Engineer: The target is a DUF4274 domain-containing protein from Butyrivibrio: MSINAEEIKEVRRAVYELDKDTVIKYVSELDNPEMLHVYASNYNWGDGFDIPKAIIDNPKCGLSTALMIFYGADGYTYLSGREENANMSKWNEFVTGLYYDIVNGKFLSNGIAFTVPLTKVQKYKLDKVVSPKETVFITDIDGEEMDICI

The starting design is a nanobody, numbered sequentially along its chain: DVQLVESGGGLVQAGGSLRVSCAASGRTDSIDALGWFRQAPGKEREFVAAIRLIGGSTYYADSVKGRFTISRDSAKNTVYLQMNSLKPEDTAVYYCAALEIDYAYRSVAGLTPVYWGQGTQVTVSS

The two are predicted to dock like this:
């Protein structure tokens, strides 16, 4: 399955032209997991967590997209054991919820690739502290590369 | 401990494009993001764009969204700011910054510059 030029144009409009409430409705109703992934890969994280939350709540959101969003939200800090629960911030709520969704198997592989965005040193450090259920965060997923810059 | 060297500034006509670069060196293992700020004459330095060193997440000010693209070459430890559809109001000194994130009260405004480059002038003529 591949994304076509009209689908890219539609996603580009959502990234750059639509307001937040319209985007939330759009990504919540999107039936195409590749378009969902392309939106997420172009997300402006200055816009907060409401849109990423809508993406991960979409039944079409696959594991590679969820992992990309987890790292995009700085899930590395959560996994590495830094002060993750010191304050009940929006970040902590979002990352914690997504962490548990991933480890509990909410998201399935769907043919979209995921390459762990960590250096060798970062992976080595995490490998020493992660539990068996957390190996999903440090394991590449084979599939079609869909991190398309728009 | 972190050195930042900008390049690529210059004079460009309105509607044109320009790419600025920032090479980072030194002890970058404590830095969460690299980014760009700008300062026009008589104005406060303002955030433009940033990219996370882990995960590659990008952050943009509303004034540049859709026109500017930040990217990173991890092999060269370099970040780029591609500036398209330039306007006279984009005229400023552009500063590369190394940023830390405040995880205790994490928000999009929690990116805190801790090291600065010397700056590179971008001038957009009408």
């Amino acid at each position: 399955m591949s994304i076509n030029a009209e689908e890219i144009k539609e996603v580009r409009r959502a990234v750059y032209e639509l307001d937040k409430d319209t985007v939330i409705k759009y990504v919540s109703e999107l039936d195409n997991p590749e378009m969902l992934h392309v939106y997420a890969s172009n997300y402006n994280w200055g816009d907060g967590f409401d849109i990423p939350k809508a993406i991960i709540d979409n039944p079409k959101c696959g594991l590679s997209t969820a992992l990309m969003i987890f790292y995009g939200a700085d899930g590395y800090t959560y996994l590495s054991g830094r002060e993750e629960n010191a304050n009940m911030s929006k970040w902590n709520e979002f990352v914690t919820g997504l962490y548990y969704d991933i480890v509990n198997g909410k998201f399935l592989s769907n043919g979209i690739a995921f390459t762990v965005p960590l250096t060798k040193v970062q992976k080595y450090k995490l490998d020493k502290v992660v539990s068996p259920k957390e190996t999903v965060f440090i394991t590449d997923i084979d599939g079609e590369e869909m991190d398309i810059c728009i | 401990d972190v050195q930042l060297v900008e390049s690529g500034g210059g004079l460009v006509q309105a509607g044109g494009s320009l790419r600025v670069s920032c090479a980072a060196s030194g002890r970058t293992d404590s830095i969460d993001a690299l980014g760009w700020f700008r300062q026009a004459p008589g104005k406060e330095r303002e955030f433009v764009a940033a990219i996370r060193l882990i995960g590659g997440s990008t952050y943009y000010a509303d004034s540049v969204k859709g026109r500017f693209t930040i990217s990173r070459d991890s092999a060269k430890n370099t970040v780029y700011l591609q500036m398209n559809s330039l306007k006279p109001e984009d005229t400023a000194v552009y500063y590369c910054a190394a940023l830390e994130i405040d995880y205790a009260y994490r928000s999009v405004a929690g990116l805190t510059p801790v090291y600065w480059g010397q700056g590179t002038q971008v001038t957009v003529s009408s």

How does it sit on the target?

Analyst: The complexes are modeled, so every structure and binding outcome here is a prediction rather than a measurement. The binder's CDR2 lies along a target loop, where T58 pairs backbones with target W45 while S57 and Y59 rest against that tryptophan. Binder R52 forms a salt bridge with target D74, and framework K65 forms one with target D47. From CDR3, Y103 meets target D74 and T77, and R106 reaches target A73 and W91.

Engineer: What do T58A and R106F do together?

Analyst: They give a better predicted binder, which becomes the current lead. Binder R106 hydrogen-bonds to the backbone of target A73 and leans on W91, whereas F106 nestles among target W45, F49, A73 and W91. A58 keeps the backbone bond to target W45. A phenyl ring plausibly suits this aromatic patch better than a charge does, though neither swap is isolated.

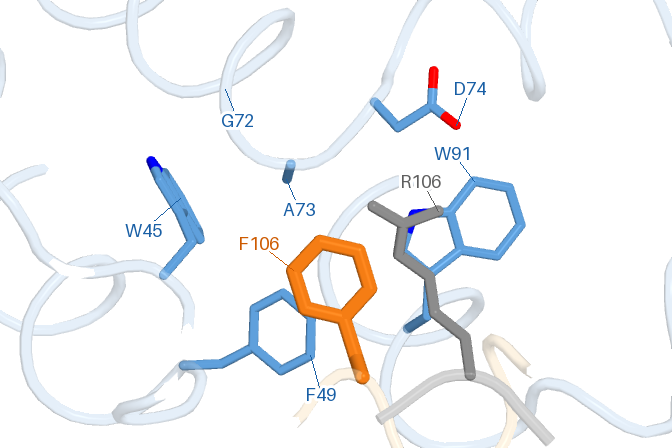
R106F is shown with the old side chain gray, the new one orange, and target W45, F49, G72, A73, D74 and W91 blue. Throughout, dashed lines are the polar contacts of just the one model drawn; the text counts only contacts that most of the models share.

Engineer: How about Y59R with Y103R?

Analyst: That variant is a much poorer predicted binder, so the lead stays. Binder R59 still lies against target W45 and G46. At 103, a hydrogen bond to target D74 becomes a salt bridge, a bond to T77 appears, and contact with M88 goes. These contacts don't explain so large a drop.

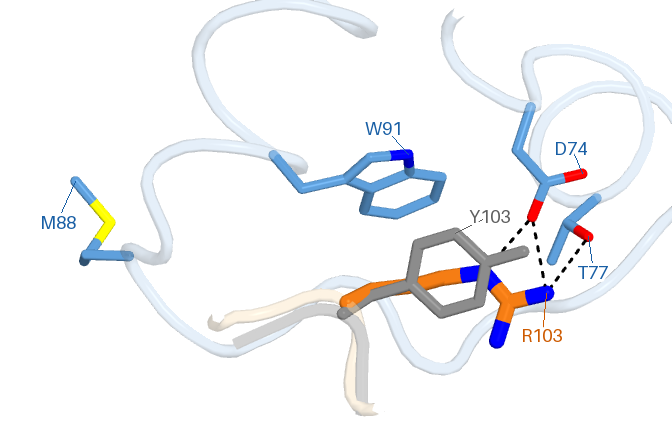
Y103R is shown beside target D74, T77, M88 and W91.

Engineer: And R52F with S57Y, both in CDR2?

Analyst: The pair makes a far poorer predicted binder. In the lead, R52 pairs with target D74, and S57 sits against target W45 while bonding to the G72 backbone. The variant cannot be placed reliably, so its contacts are unknown. Two new rings may crowd this spot, but that is conjecture.

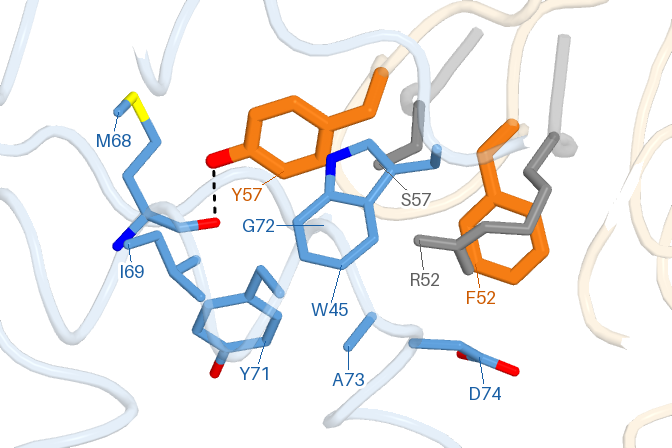
S57Y and R52F appear with target W45, M68, Y71, G72 and D74.

Engineer: What comes of G55Y and F106N?

Analyst: A much poorer predicted binder, with a shifted pose. Binder G55 in CDR2 only grazes target P117, while Y55 meets Y71, Y76 and L118 and hydrogen-bonds to D74. N106 leaves the aromatic patch for a backbone bond with target G48. In the framework, Y60 loses its packing against target N44, and K65 finds target Y16. Losing the ring at 106 may outweigh the additions, or Y55 may itself be disruptive.

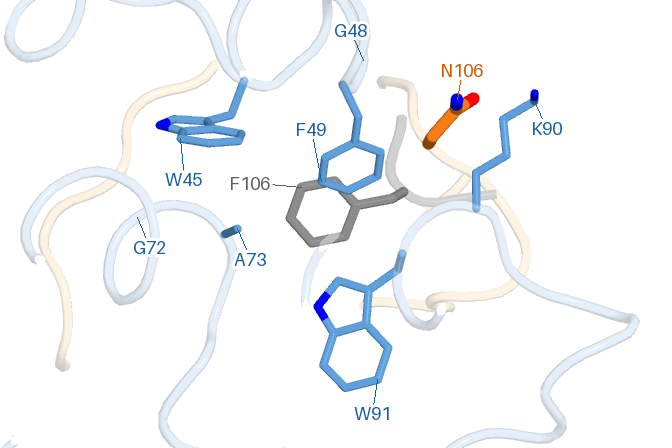
F106N is shown among target W45, G48, F49, A73 and W91.

Engineer: What about Y103R with T112N, both in CDR3?

Analyst: This is a better predicted binder, and both swaps join the current lead. R103 turns the tyrosine's hydrogen bond to target D74 into a salt bridge, adds a bond to T77, and keeps M88 and W91. Position 112 has no lasting target contact either way. A positive charge beside the aspartate is the likelier cause, though an indirect effect of N112 remains possible. It also casts suspicion on Y59R in the earlier pair.

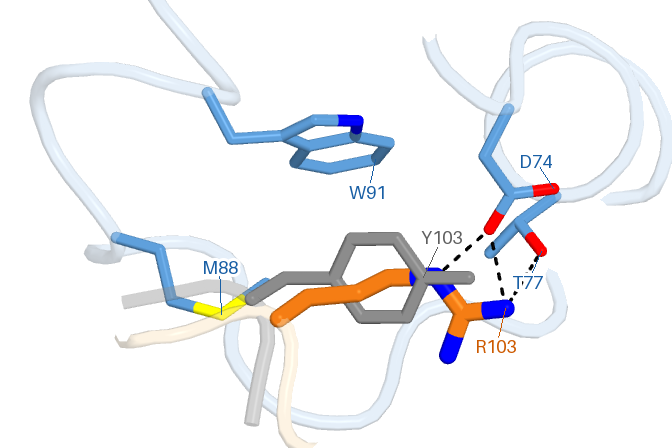
Y103R is drawn with target D74, T77, M88 and W91.

Engineer: How do A104V and S107A fare?

Analyst: They yield a poorer predicted binder and are dropped. Both CDR3 positions are peripheral: 104 trades a faint touch on target M88 for one on S89, and 107 loses its brush with target G46. Binder G66 also loses a backbone hydrogen bond to target R12, so the cost may be indirect.

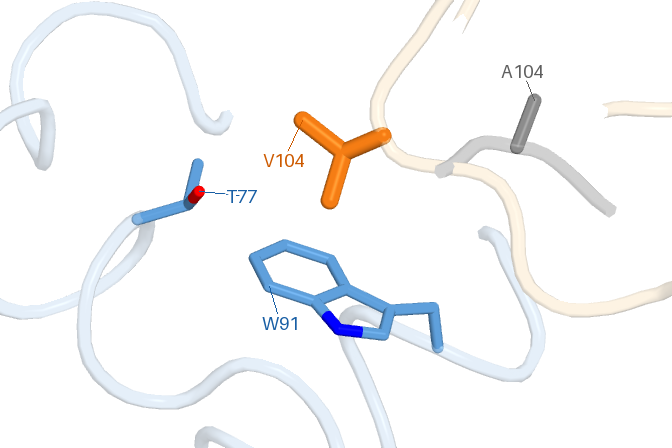
A104V is shown near target T77 and W91, with the old binder laid onto the new pose.

Engineer: What does Y59F do alone?

Analyst: It makes a better predicted binder and is carried into the current lead. Either ring lies against target W45 and G46, so the hydroxyl seems unnecessary, and a less polar ring may suit that surface. The contacts don't settle why, since the other change brings binder D62 near target D47, normally an unfavorable pairing of charges.

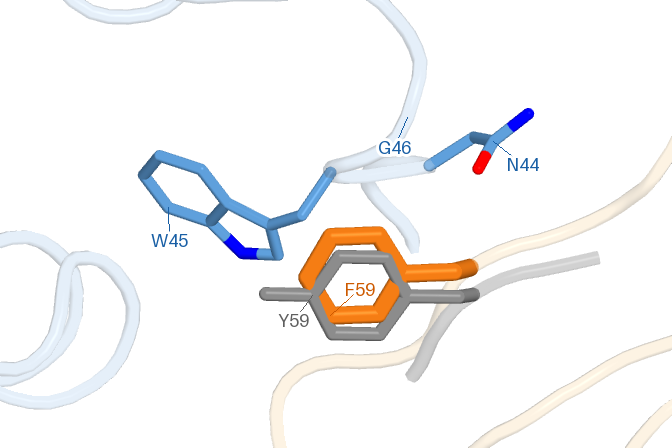
Y59F is shown against target N44, W45 and G46.

Engineer: And S57V?

Analyst: The result is a much poorer predicted binder. Valine still touches target W45 and G72, but has no hydroxyl to bond with the G72 backbone. The missing bond, the branched shape or both probably account for it.

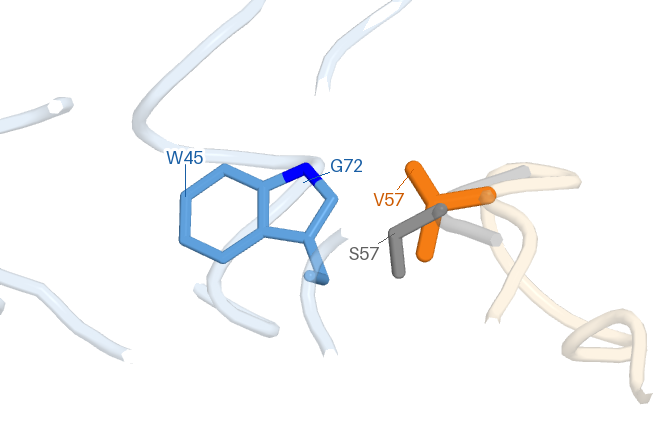
S57V appears beside target W45 and G72.

Engineer: What about S57M?

Analyst: It too is a far poorer predicted binder than the lead. Methionine keeps target W45 and G72 and extends to M68, but gives up serine's hydrogen bond. Extra nonpolar contact apparently cannot replace a small polar group here.

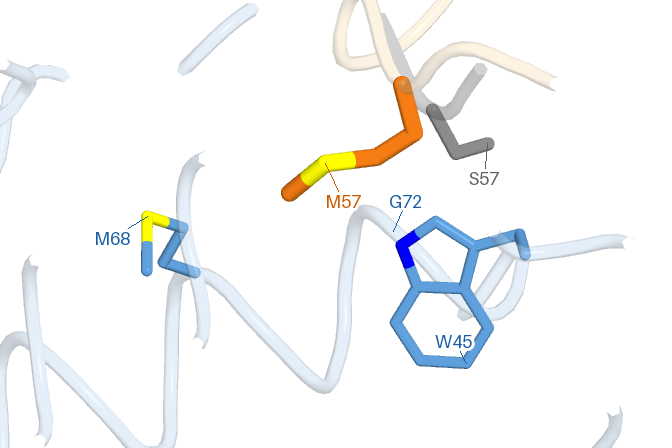
S57M is drawn with target W45, M68 and G72.

Engineer: Suppose G55I comes with S57N?

Analyst: Then the design is a much poorer predicted binder. N57 preserves serine's contacts, including the bond to target G72, and I55 presses on target Y71, which glycine only skims. However, binder R52 loses its bonds to the target Y71 and G72 backbones, and binder I54 leaves target Y76. Keeping the bond at 57 is not enough, and bulk at either position may unsettle CDR2.

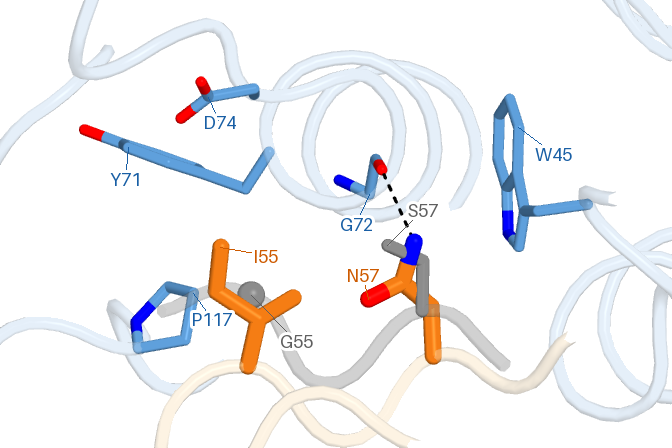
S57N and G55I are shown with target W45, Y71, G72, D74 and P117.

Engineer: What happens with R52G?

Analyst: It is a comparable predicted binder, and the lead keeps R52. Glycine gives up the salt bridge to target D74 and the bonds to the Y71 and G72 backbones, while binder D62 no longer sits near target D47. That relief may compensate, or the arginine's bonds may only repay the cost of shedding water. A well-connected residue can still be dispensable.

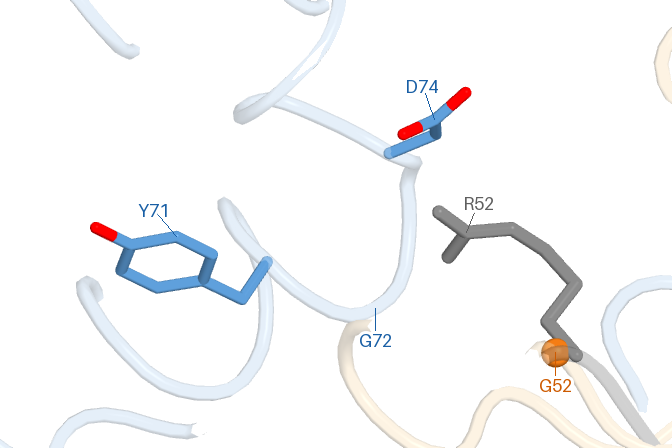
R52G is shown near target Y71, G72 and D74.

Engineer: How about F106I and V108S in CDR3?

Analyst: Together they make a poorer predicted binder. The lead's F106 touches target W45, F49, A73, D74 and W91, but I106 reaches only G48 and F49. S108 loses valine's light touch on target G46. Binder R103 also leaves target W91, and R52 loses its bonds to the target backbone. Isoleucine probably covers the patch less well, though V108S may contribute.

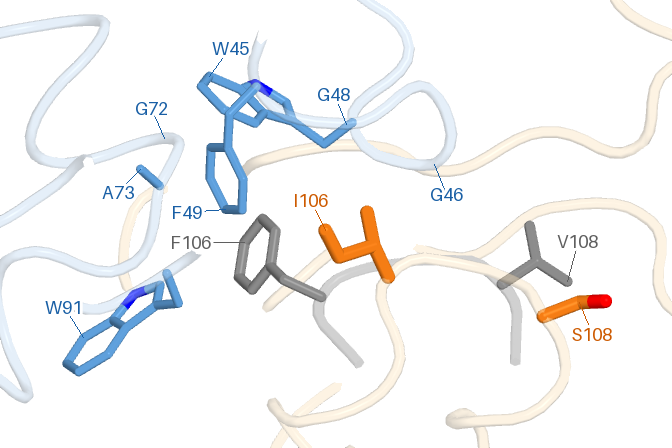
F106I and V108S appear with target W45, G46, G48, F49 and W91.

Engineer: What does F59L give?

Analyst: A far poorer predicted binder. The lead's F59 rests on target W45 and G46, whereas the leucine variant has no trustworthy placement. Since leucine is also hydrophobic, the flat aromatic shape seems to be what matters.

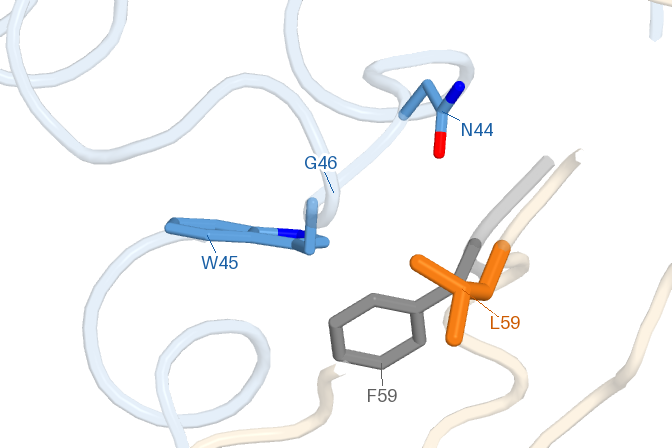
F59L is drawn beside target N44, W45 and G46.

Engineer: And S57D with F59Y?

Analyst: That combination is a much poorer predicted binder. Y59 keeps the contacts with target W45 and G46 but undoes an earlier gain. D57 stays against target W45 and G72 without the hydrogen bond. A charged aspartate cannot donate to a backbone carbonyl, which plausibly adds to the loss.

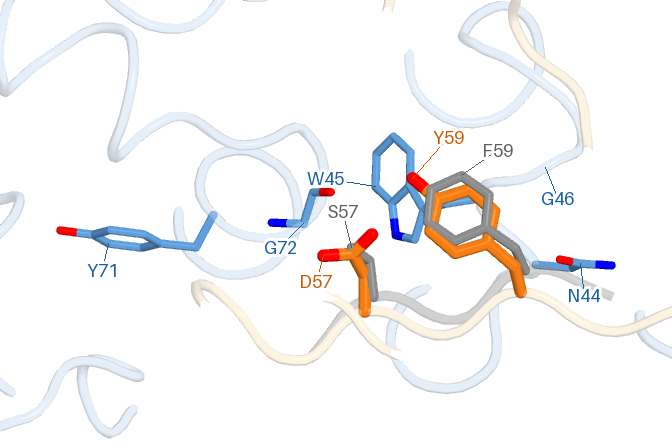
F59Y and S57D are shown with target N44, W45, G46, Y71 and G72.

Engineer: What if A58L accompanies F59L?

Analyst: The variant is a far poorer predicted binder, and its pose moves. L58 retains the backbone bond to target W45 and adds contact with N42, but L59 loses W45 and merely brushes N44 and G46. Binder R52 loses its bonds to the target backbone, and R103 loses target W91. F59L is damaging alone, so this says little about A58L.

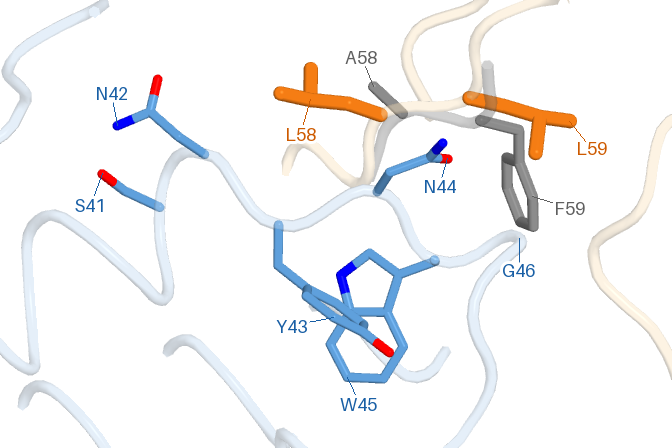
A58L and F59L appear along target S41, N42, Y43, N44, W45 and G46.

Engineer: How does F106V compare with the lead?

Analyst: It is a poorer predicted binder. Like isoleucine, valine meets only target G48 and F49, giving up W45, A73, D74 and W91, and binder R52 again loses its bonds to the target backbone. This single swap supports the idea that the patch needs a broad ring to span it.

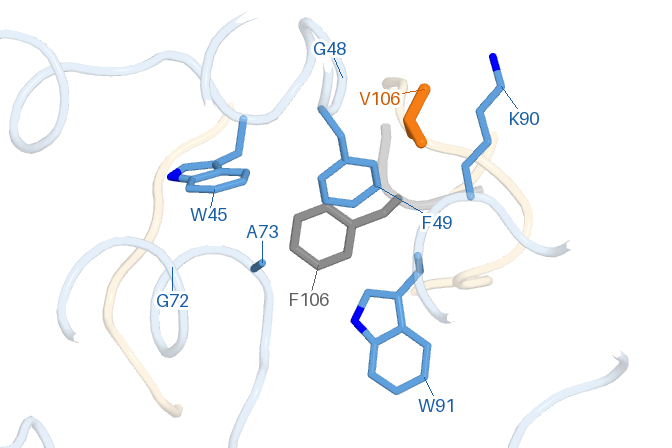
F106V is shown among target W45, G48, F49, A73 and W91.

Engineer: And G55S?

Analyst: Serine there makes a poorer predicted binder. It skims target Y71 and P117 just as glycine does, while binder R52 loses its bond to the target G72 backbone. Given R52G, that loss is a weak explanation. The loop may instead need glycine's backbone freedom, which would also fit the variants carrying G55Y and G55I.

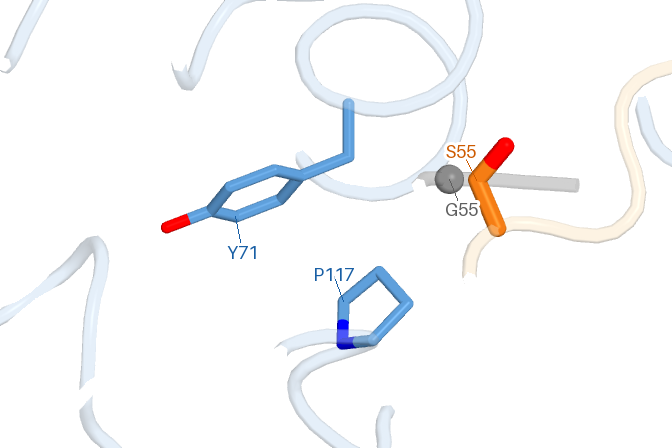
G55S is drawn near target Y71 and P117.

Engineer: Which design comes out best overall?

Analyst: The current lead, carrying T58A, Y59F, Y103R, R106F and T112N. It is a much better predicted binder than the start, with a confidently modeled interface.

Its sequence is: DVQLVESGGGLVQAGGSLRVSCAASGRTDSIDALGWFRQAPGKEREFVAAIRLIGGSAFYADSVKGRFTISRDSAKNTVYLQMNSLKPEDTAVYYCAALEIDRAYFSVAGLNPVYWGQGTQVTVSS

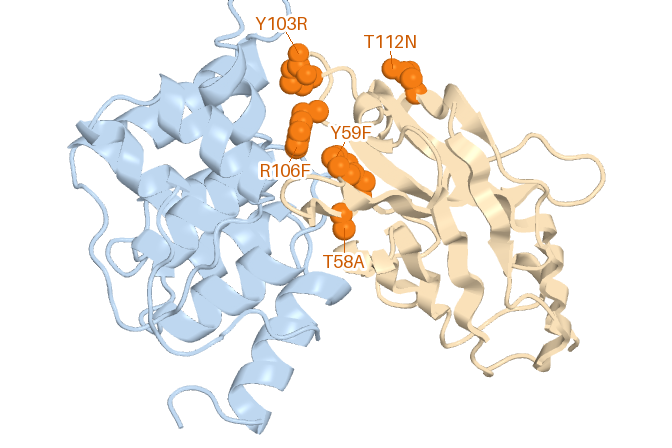
The whole final complex is shown with the target pale blue, the binder pale orange, and side chains that differ from the start as orange spheres.

Engineer: So what does this target want from a binder?

Analyst: The predictions favor a close fit around target W45. In the binder's CDR2, that means a small serine at 57 bonding to the target G72 backbone, backbone pairing at 58, phenylalanine at 59, and glycine kept at 55. In CDR3, they favor phenylalanine at 106 across target W45, F49 and W91, and probably arginine at 103. That arginine rests on target T77 and W91 in the final model, though its salt bridge to D74 does not persist. Binder I54, Y60 and K65 add contacts but are never varied, while R52 appears dispensable.

The predictions disfavor larger residues at 55 or 57, leucine and probably arginine at 59, smaller nonaromatic side chains at 106, and A104V paired with S107A.